Mutations in a minibinder against ESX-1 secretion-associated protein

The target was an ESX-1 secretion-associated protein from Mycobacteriaceae.

Target sequence: MTMSAPLSPLEITAGHIRVLADQQSQAARAVRDARLKAVDVNTRVETTHGTVCDDTAKALKRAEDERKRATNMVQAQSEDLAVKLEHAAEKYDARDAQEKRNVDQQMQPGG

Starting binder sequence: SNPLADALVRFLIMILRELLGSPDPEAKEIARELAPDALRTVRNNDVDPELTRQVREVVAEINS

The two are predicted to dock like this:
């Protein structure tokens, strides 16, 4: 990836937010897929070694449940953030379009 | 710390700082809307204490 001069601050902010929103949506999807895989693993562990093990099996299940809850929370917050970032990017696009019309009038005042 | 939560918080810090650096007054308003989410994230998840400090610093600047 070559380094090049960035665009104006307003365009970079809106474009950067949109890229980050897309990345956050992809991350939320990856977290969701990992969550679904974690459910499958919990089912396998229960089936293979139900209550054969001592408190170790219960501690492992509790740790996995906490990990699943934490993952669900991050996924939900990531999805909510992605929506808010899209709305912010839309506001910047609208303001950028308005500013572009203002600049065009100033730079080319045909009258 | 939860590495997914850390990544989300780093992302929030980056966005909040970029919004604060913008001369657009609406950018500060968006930062104010996102600041509670950043605080919730560090309080509700197992986040690196250094990232929690950076969130508090940025949010304090937003609210000042």
């Amino acid at each position: 990836m070559t380094m090049s001069a960035p665009l104006s601050p307003l365009e970079i902010t809106a474009g950067h937010i949109r890229v980050l929103a897309d990345q956050q949506s992809q991350a939320a999807r990856a977290v969701r897929d990992a969550r679904l895989k974690a459910v499958d693993v919990n089912t396998r562990v229960e089936t293979t070694h139900g209550t054969v093990c001592d408190d170790t099996a219960k501690a492992l299940k509790r740790a996995e449940d906490e990990r699943k809850r934490a993952t669900n929370m991050v996924q939900a917050q990531s999805e909510d953030l992605a929506v808010k970032l899209e709305h912010a990017a839309e506001k910047y696009d609208a303001r950028d379009a308005q500013e572009k019309r203002n600049v065009d009038q100033q730079m080319q005042p045909g009258g | 710390s939860n590495p997914l939560a850390d990544a989300l918080v780093r992302f929030l810090i980056m966005i909040l700082r970029e919004l604060l650096g913008s001369p657009d007054p609406e950018a500060k308003e968006i930062a104010r809307e996102l600041a509670p989410d950043a605080l919730r994230t560090v309080r509700n998840n197992d986040v690196d204490p250094e990232l929690t400090r950076q969130v508090r610093e940025v949010v304090a600047e937003i609210n000042s």

Every structure and outcome here came from computational prediction, not from laboratory measurement.

The first mutant carried L4T, with the starting design as its parent. L4, in the binder's first helix, lay against target V31 and V74. Predicted affinity decreased, and leucine stayed. The mutant could not be placed reliably on the target, but the shorter, β-branched threonine may have fitted the two valines less well.

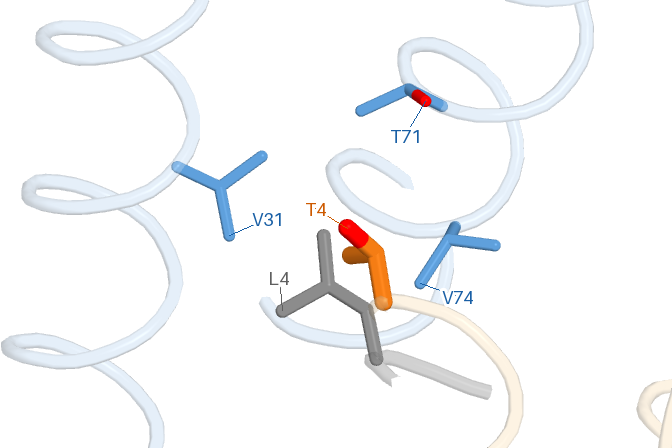
Binder L4T beside target V31, T71 and V74, with the old side chain gray, the new one orange and target residues blue. The close-ups each come from a single predicted structure, whose polar contacts are dashed; the text goes by what most predictions agree on, which may be fewer bonds.

L8R+L34S+D37E changed both helices. Binder L8 had rested on target Q77, while in the second helix L34 touched target K84 and D37 formed a salt bridge with it, close to the like charge of target D80. Predicted affinity fell sharply, and the set was dropped. No dependable pose emerged. Replacing two leucines with polar residues probably removed useful packing, though no mutation could be blamed individually.

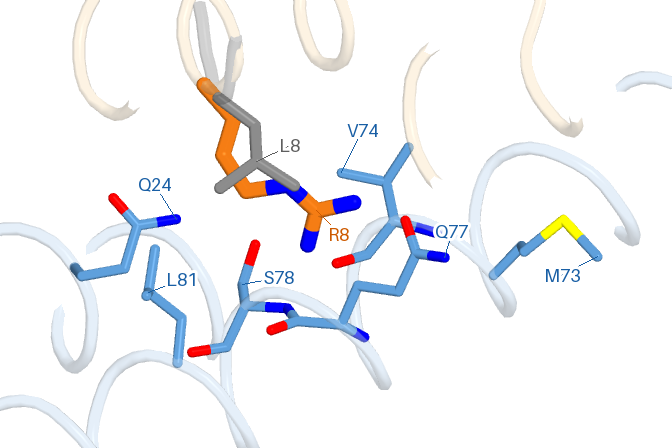
Binder L8R, overlaid on the parent's pose, with target Q24, M73, V74, Q77, S78 and L81.

Next came L4E+F11V+T41N. Besides L4 on the valine pair, this altered binder F11, which sat against target L20, Q24 and L81, and binder T41, which hydrogen-bonded to target Q77. The combination lowered predicted affinity and was not kept. Its binding geometry was uncertain. Valine plausibly could not span the surface covered by the phenyl ring, but the other mutations may have contributed.

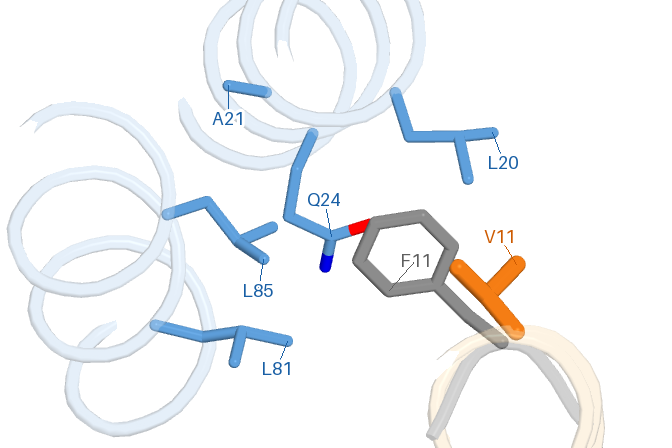
Binder F11V, superimposed on the parent's pose, with target L20, A21, Q24, L81 and L85.

N2W replaced an asparagine in the binder's N-terminal loop that only grazed target A70 and V74. Predicted affinity went down, so the parent stood. Without a trustworthy placement for the tryptophan, the contacts did not explain the loss.

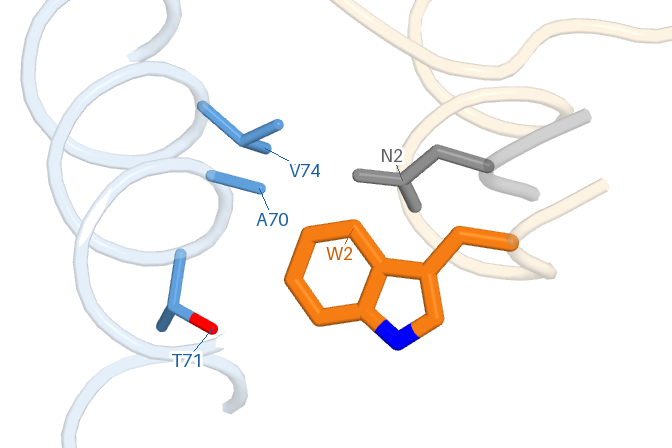
Binder N2W near target A70, T71 and V74.

I30R put a charged residue in the second helix, where isoleucine had nestled against target A88 and Y92. A large decrease in predicted affinity ruled it out. The complex was not modelled with confidence, but a long, charged side chain was probably ill suited to this nonpolar patch.

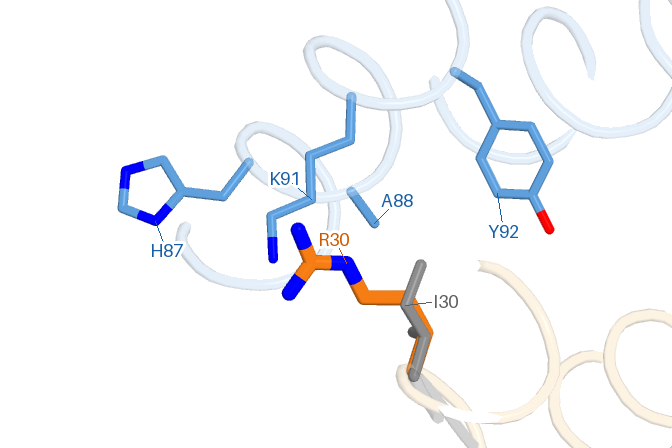
Binder I30R, laid onto the parent's pose, with target H87, A88, K91 and Y92.

L4K returned to the binder leucine that covered target V31 and V74. Predicted affinity dropped steeply, and the parent was retained. No reliable pose was found. The valines offered nothing to balance a positive charge, and lysine may also have been unfavorable so near the helix's partially positive N-terminal end.

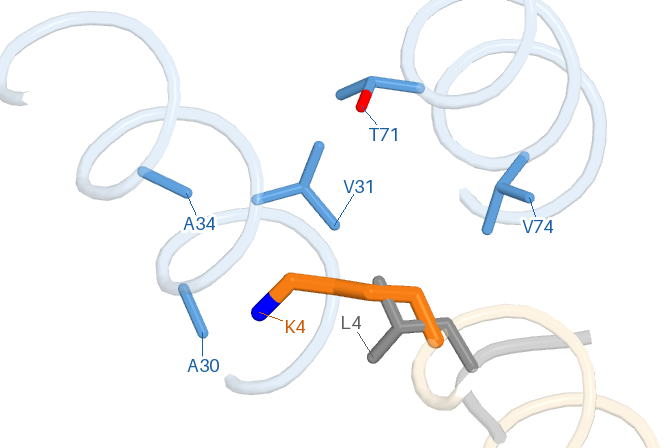
Binder L4K among target A30, V31, A34, T71 and V74.

In N45R, the mutated residue was a loop asparagine just past the second helix, hydrogen-bonded to target Q77. This mutant had lower predicted affinity and was set aside. Its contacts were uncertain, although arginine may have been too long to reproduce that bond.

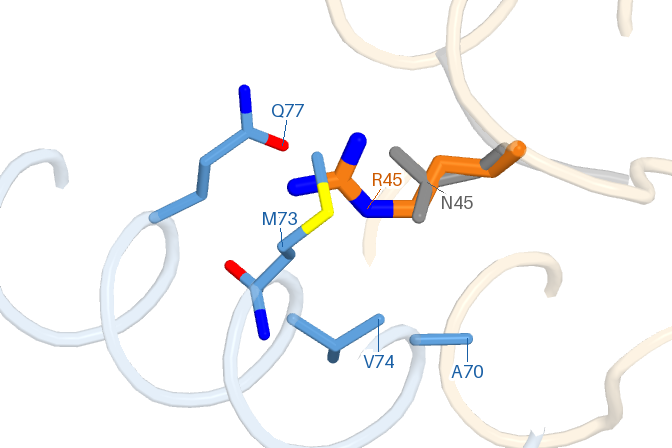
Binder N45R with target A70, M73, V74 and Q77.

A27Y enlarged a second-helix alanine that made only marginal contact with target Y92. Predicted affinity decreased greatly, and alanine remained. The mutant had no convincing placement, and one possibility is that there was no room for a ring where a methyl group had been.

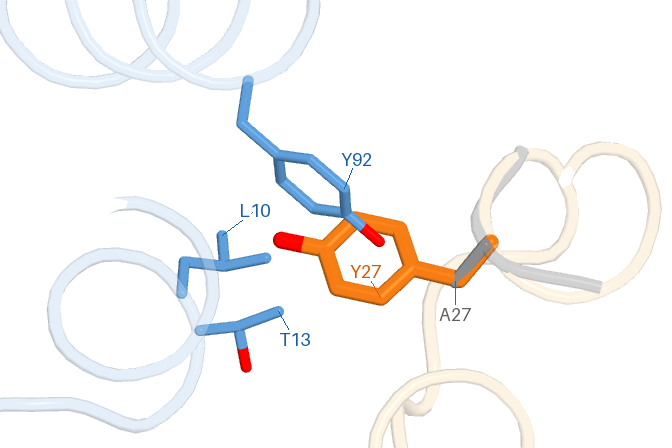
Binder A27Y, overlaid on the parent's pose, with target L10, T13 and Y92.

E18R+S22E+E26Q rearranged charges in and around the loop between the helices. Binder E18 had hydrogen-bonded to target H16, binder S22 had brushed target L10, and binder E26 had formed a salt bridge with target R95. Predicted affinity declined, and none of the mutations was carried forward. The pose was unresolved. Disrupting either polar contact could have mattered, but the effects were not separable.

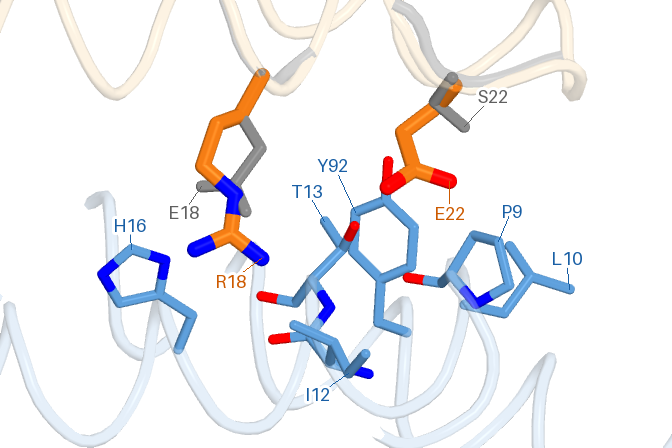
Binder E18R and S22E, superimposed on the parent's pose, with target P9, L10, I12, T13, H16 and Y92.

N44E lengthened a side chain at the end of the second helix that had scarcely reached target M73 and Q77. Predicted affinity increased, and this mutant became the parent. Binder E44 lay against target M73 and hydrogen-bonded to target Q77, suggesting that the extra methylene gave it useful reach. Elsewhere, binder T41 lost its bond to target Q77, and binder E18 gained contact with target L10.

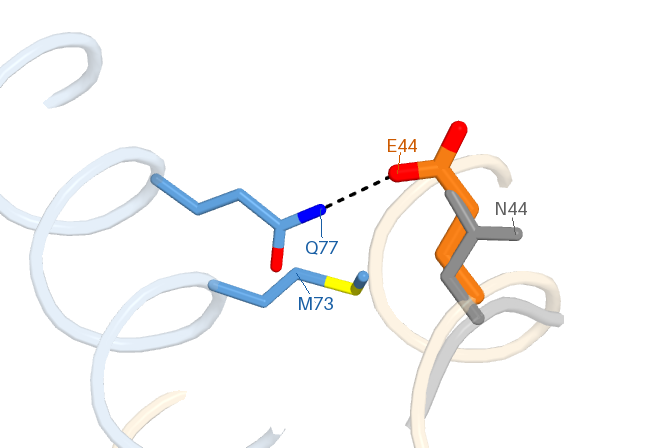
Binder N44E beside target M73 and Q77.

On this parent, S22Y replaced the loop serine that lightly touched target L10 and I12. The result was a large fall in predicted affinity, and serine was kept. No firm contacts could be assigned, though the bulky ring may have crowded the target or distorted the binder's loop.

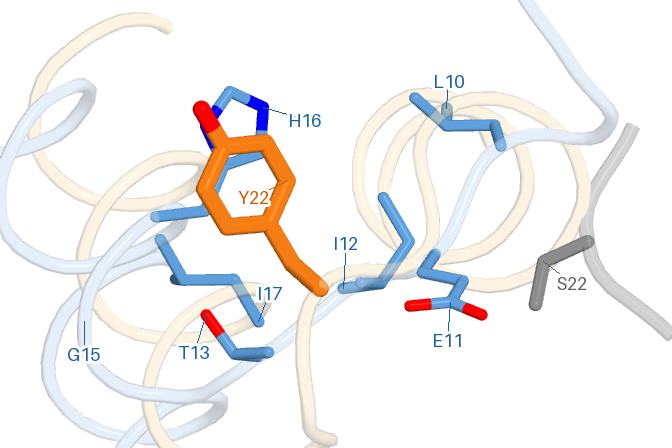
Binder S22Y, laid onto the parent's pose, with target L10, E11, I12, T13, G15, H16 and I17.

E26L removed a charge early in the second helix. In the current parent, binder E26 leaned on target Y92 and no longer showed its salt bridge to target R95. Predicted affinity rose substantially, making N44E+E26L the parent. Binder L26 packed against target K91, Y92 and R95, while binder E18 lost its contact with target L10. Leucine likely suited the nonpolar surface formed by the tyrosine ring and the aliphatic stems of lysine and arginine.

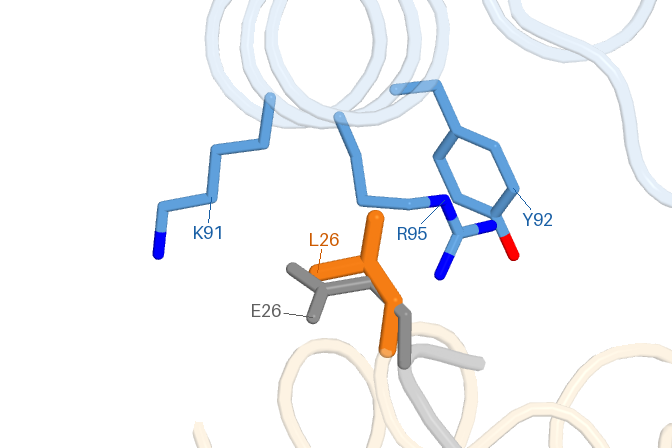
Binder E26L with target K91, Y92 and R95.

D24H altered the loop aspartate that formed a salt bridge with target R95. Predicted affinity decreased, leaving the parent in place. The histidine rested on target Y92 instead, which apparently did not make up for the lost charge pair, even with a new contact between binder P25 and target R95.

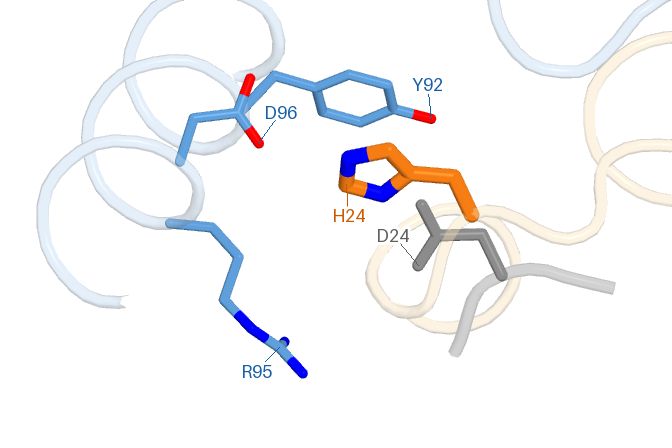
Binder D24H near target Y92, R95 and D96.

D24V exchanged the same partner of target R95 for a small hydrophobic residue. Predicted affinity fell far below the parent's, and aspartate stayed. Valine also touched target Y92 and made no salt bridge. Together, the two substitutions suggested that pairing with the arginine mattered more here than packing on the tyrosine.

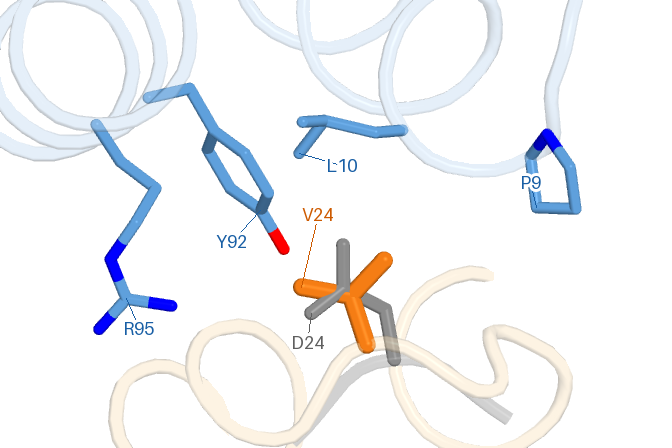
Binder D24V with target P9, L10, Y92 and R95.

I30V trimmed one carbon from the binder side chain that met target A88 and Y92. Predicted affinity was essentially unchanged, and the mutation was not adopted. Valine kept only the contact with target A88. Meanwhile, binder L19 settled against target I12, and the backbone of binder A27 hydrogen-bonded to target Y92, perhaps offsetting the loss.

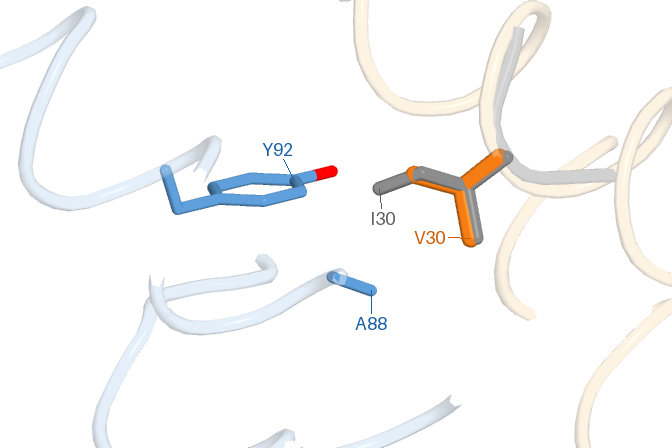
Binder I30V beside target A88 and Y92.

L4D+I15V+L19F ran along the first helix. In the parent, binder L4 covered target V31 and V74, binder I15 touched target L85, and binder L19 only skimmed target I12. Predicted affinity increased, and all three mutations were kept. Binder D4 still contacted both valines, while binder V15 barely reached target L20 and L85. Binder F19 packed against target I12 and I17, and binder F11 gained contact with target L85. The added aromatic packing was a plausible source of the gain, and aspartate may have suited the start of the helix, but no mutant tested any of the three alone.

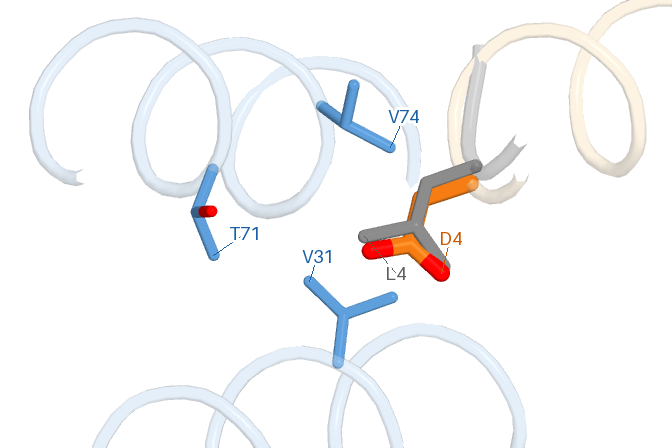
Binder L4D with target V31, T71 and V74.

That mutant, L4D+I15V+L19F+E26L+N44E relative to the start, was the best design overall. Its predicted affinity was far higher than the starting design's, and its interface was modelled with confidence.

Final binder sequence: SNPDADALVRFLIMVLREFLGSPDPLAKEIARELAPDALRTVRENDVDPELTRQVREVVAEINS

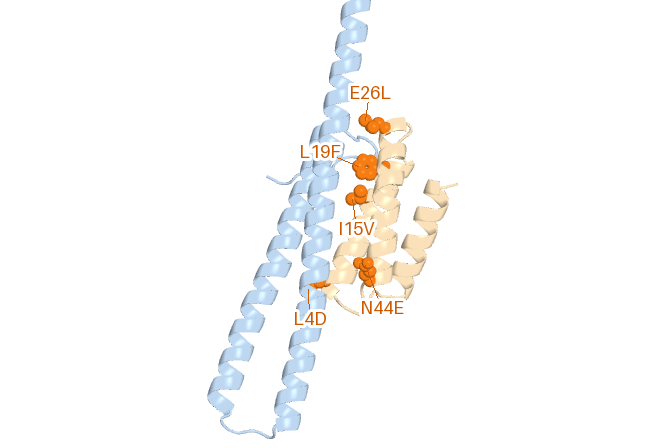
The whole final complex, with the target pale blue, the binder pale orange and side chains that differ from the start as orange spheres.

The predictions favored a binder with a hydrophobic face along both helices. In the best design's first helix, L8 met target V74 and Q77, F11 covered target L20, Q24, L81 and L85, L12 touched target L81, and F19 reached target I12 and I17. In the second helix, leucine was strongly preferred to glutamate at position 26, against target K91, Y92 and R95. Isoleucine or valine served at binder position 30, and binder L34 lay on target K84.

Around this face, the favored polar contacts were an aspartate at binder position 24 for target R95, and glutamate at 44 with asparagine at 45 for target Q77. The best design also paired binder E18 with target H16, binder E29 and E33 with target K91, and binder D37 with target K84, although none of these was tested singly.

The predictions argued against tyrosine at binder position 22 or 27, tryptophan at 2, arginine at 30 or 45, and losing the charge at 24. At binder position 4, threonine and especially lysine reduced predicted affinity, so the supported choices were leucine, or aspartate accompanied by I15V+L19F.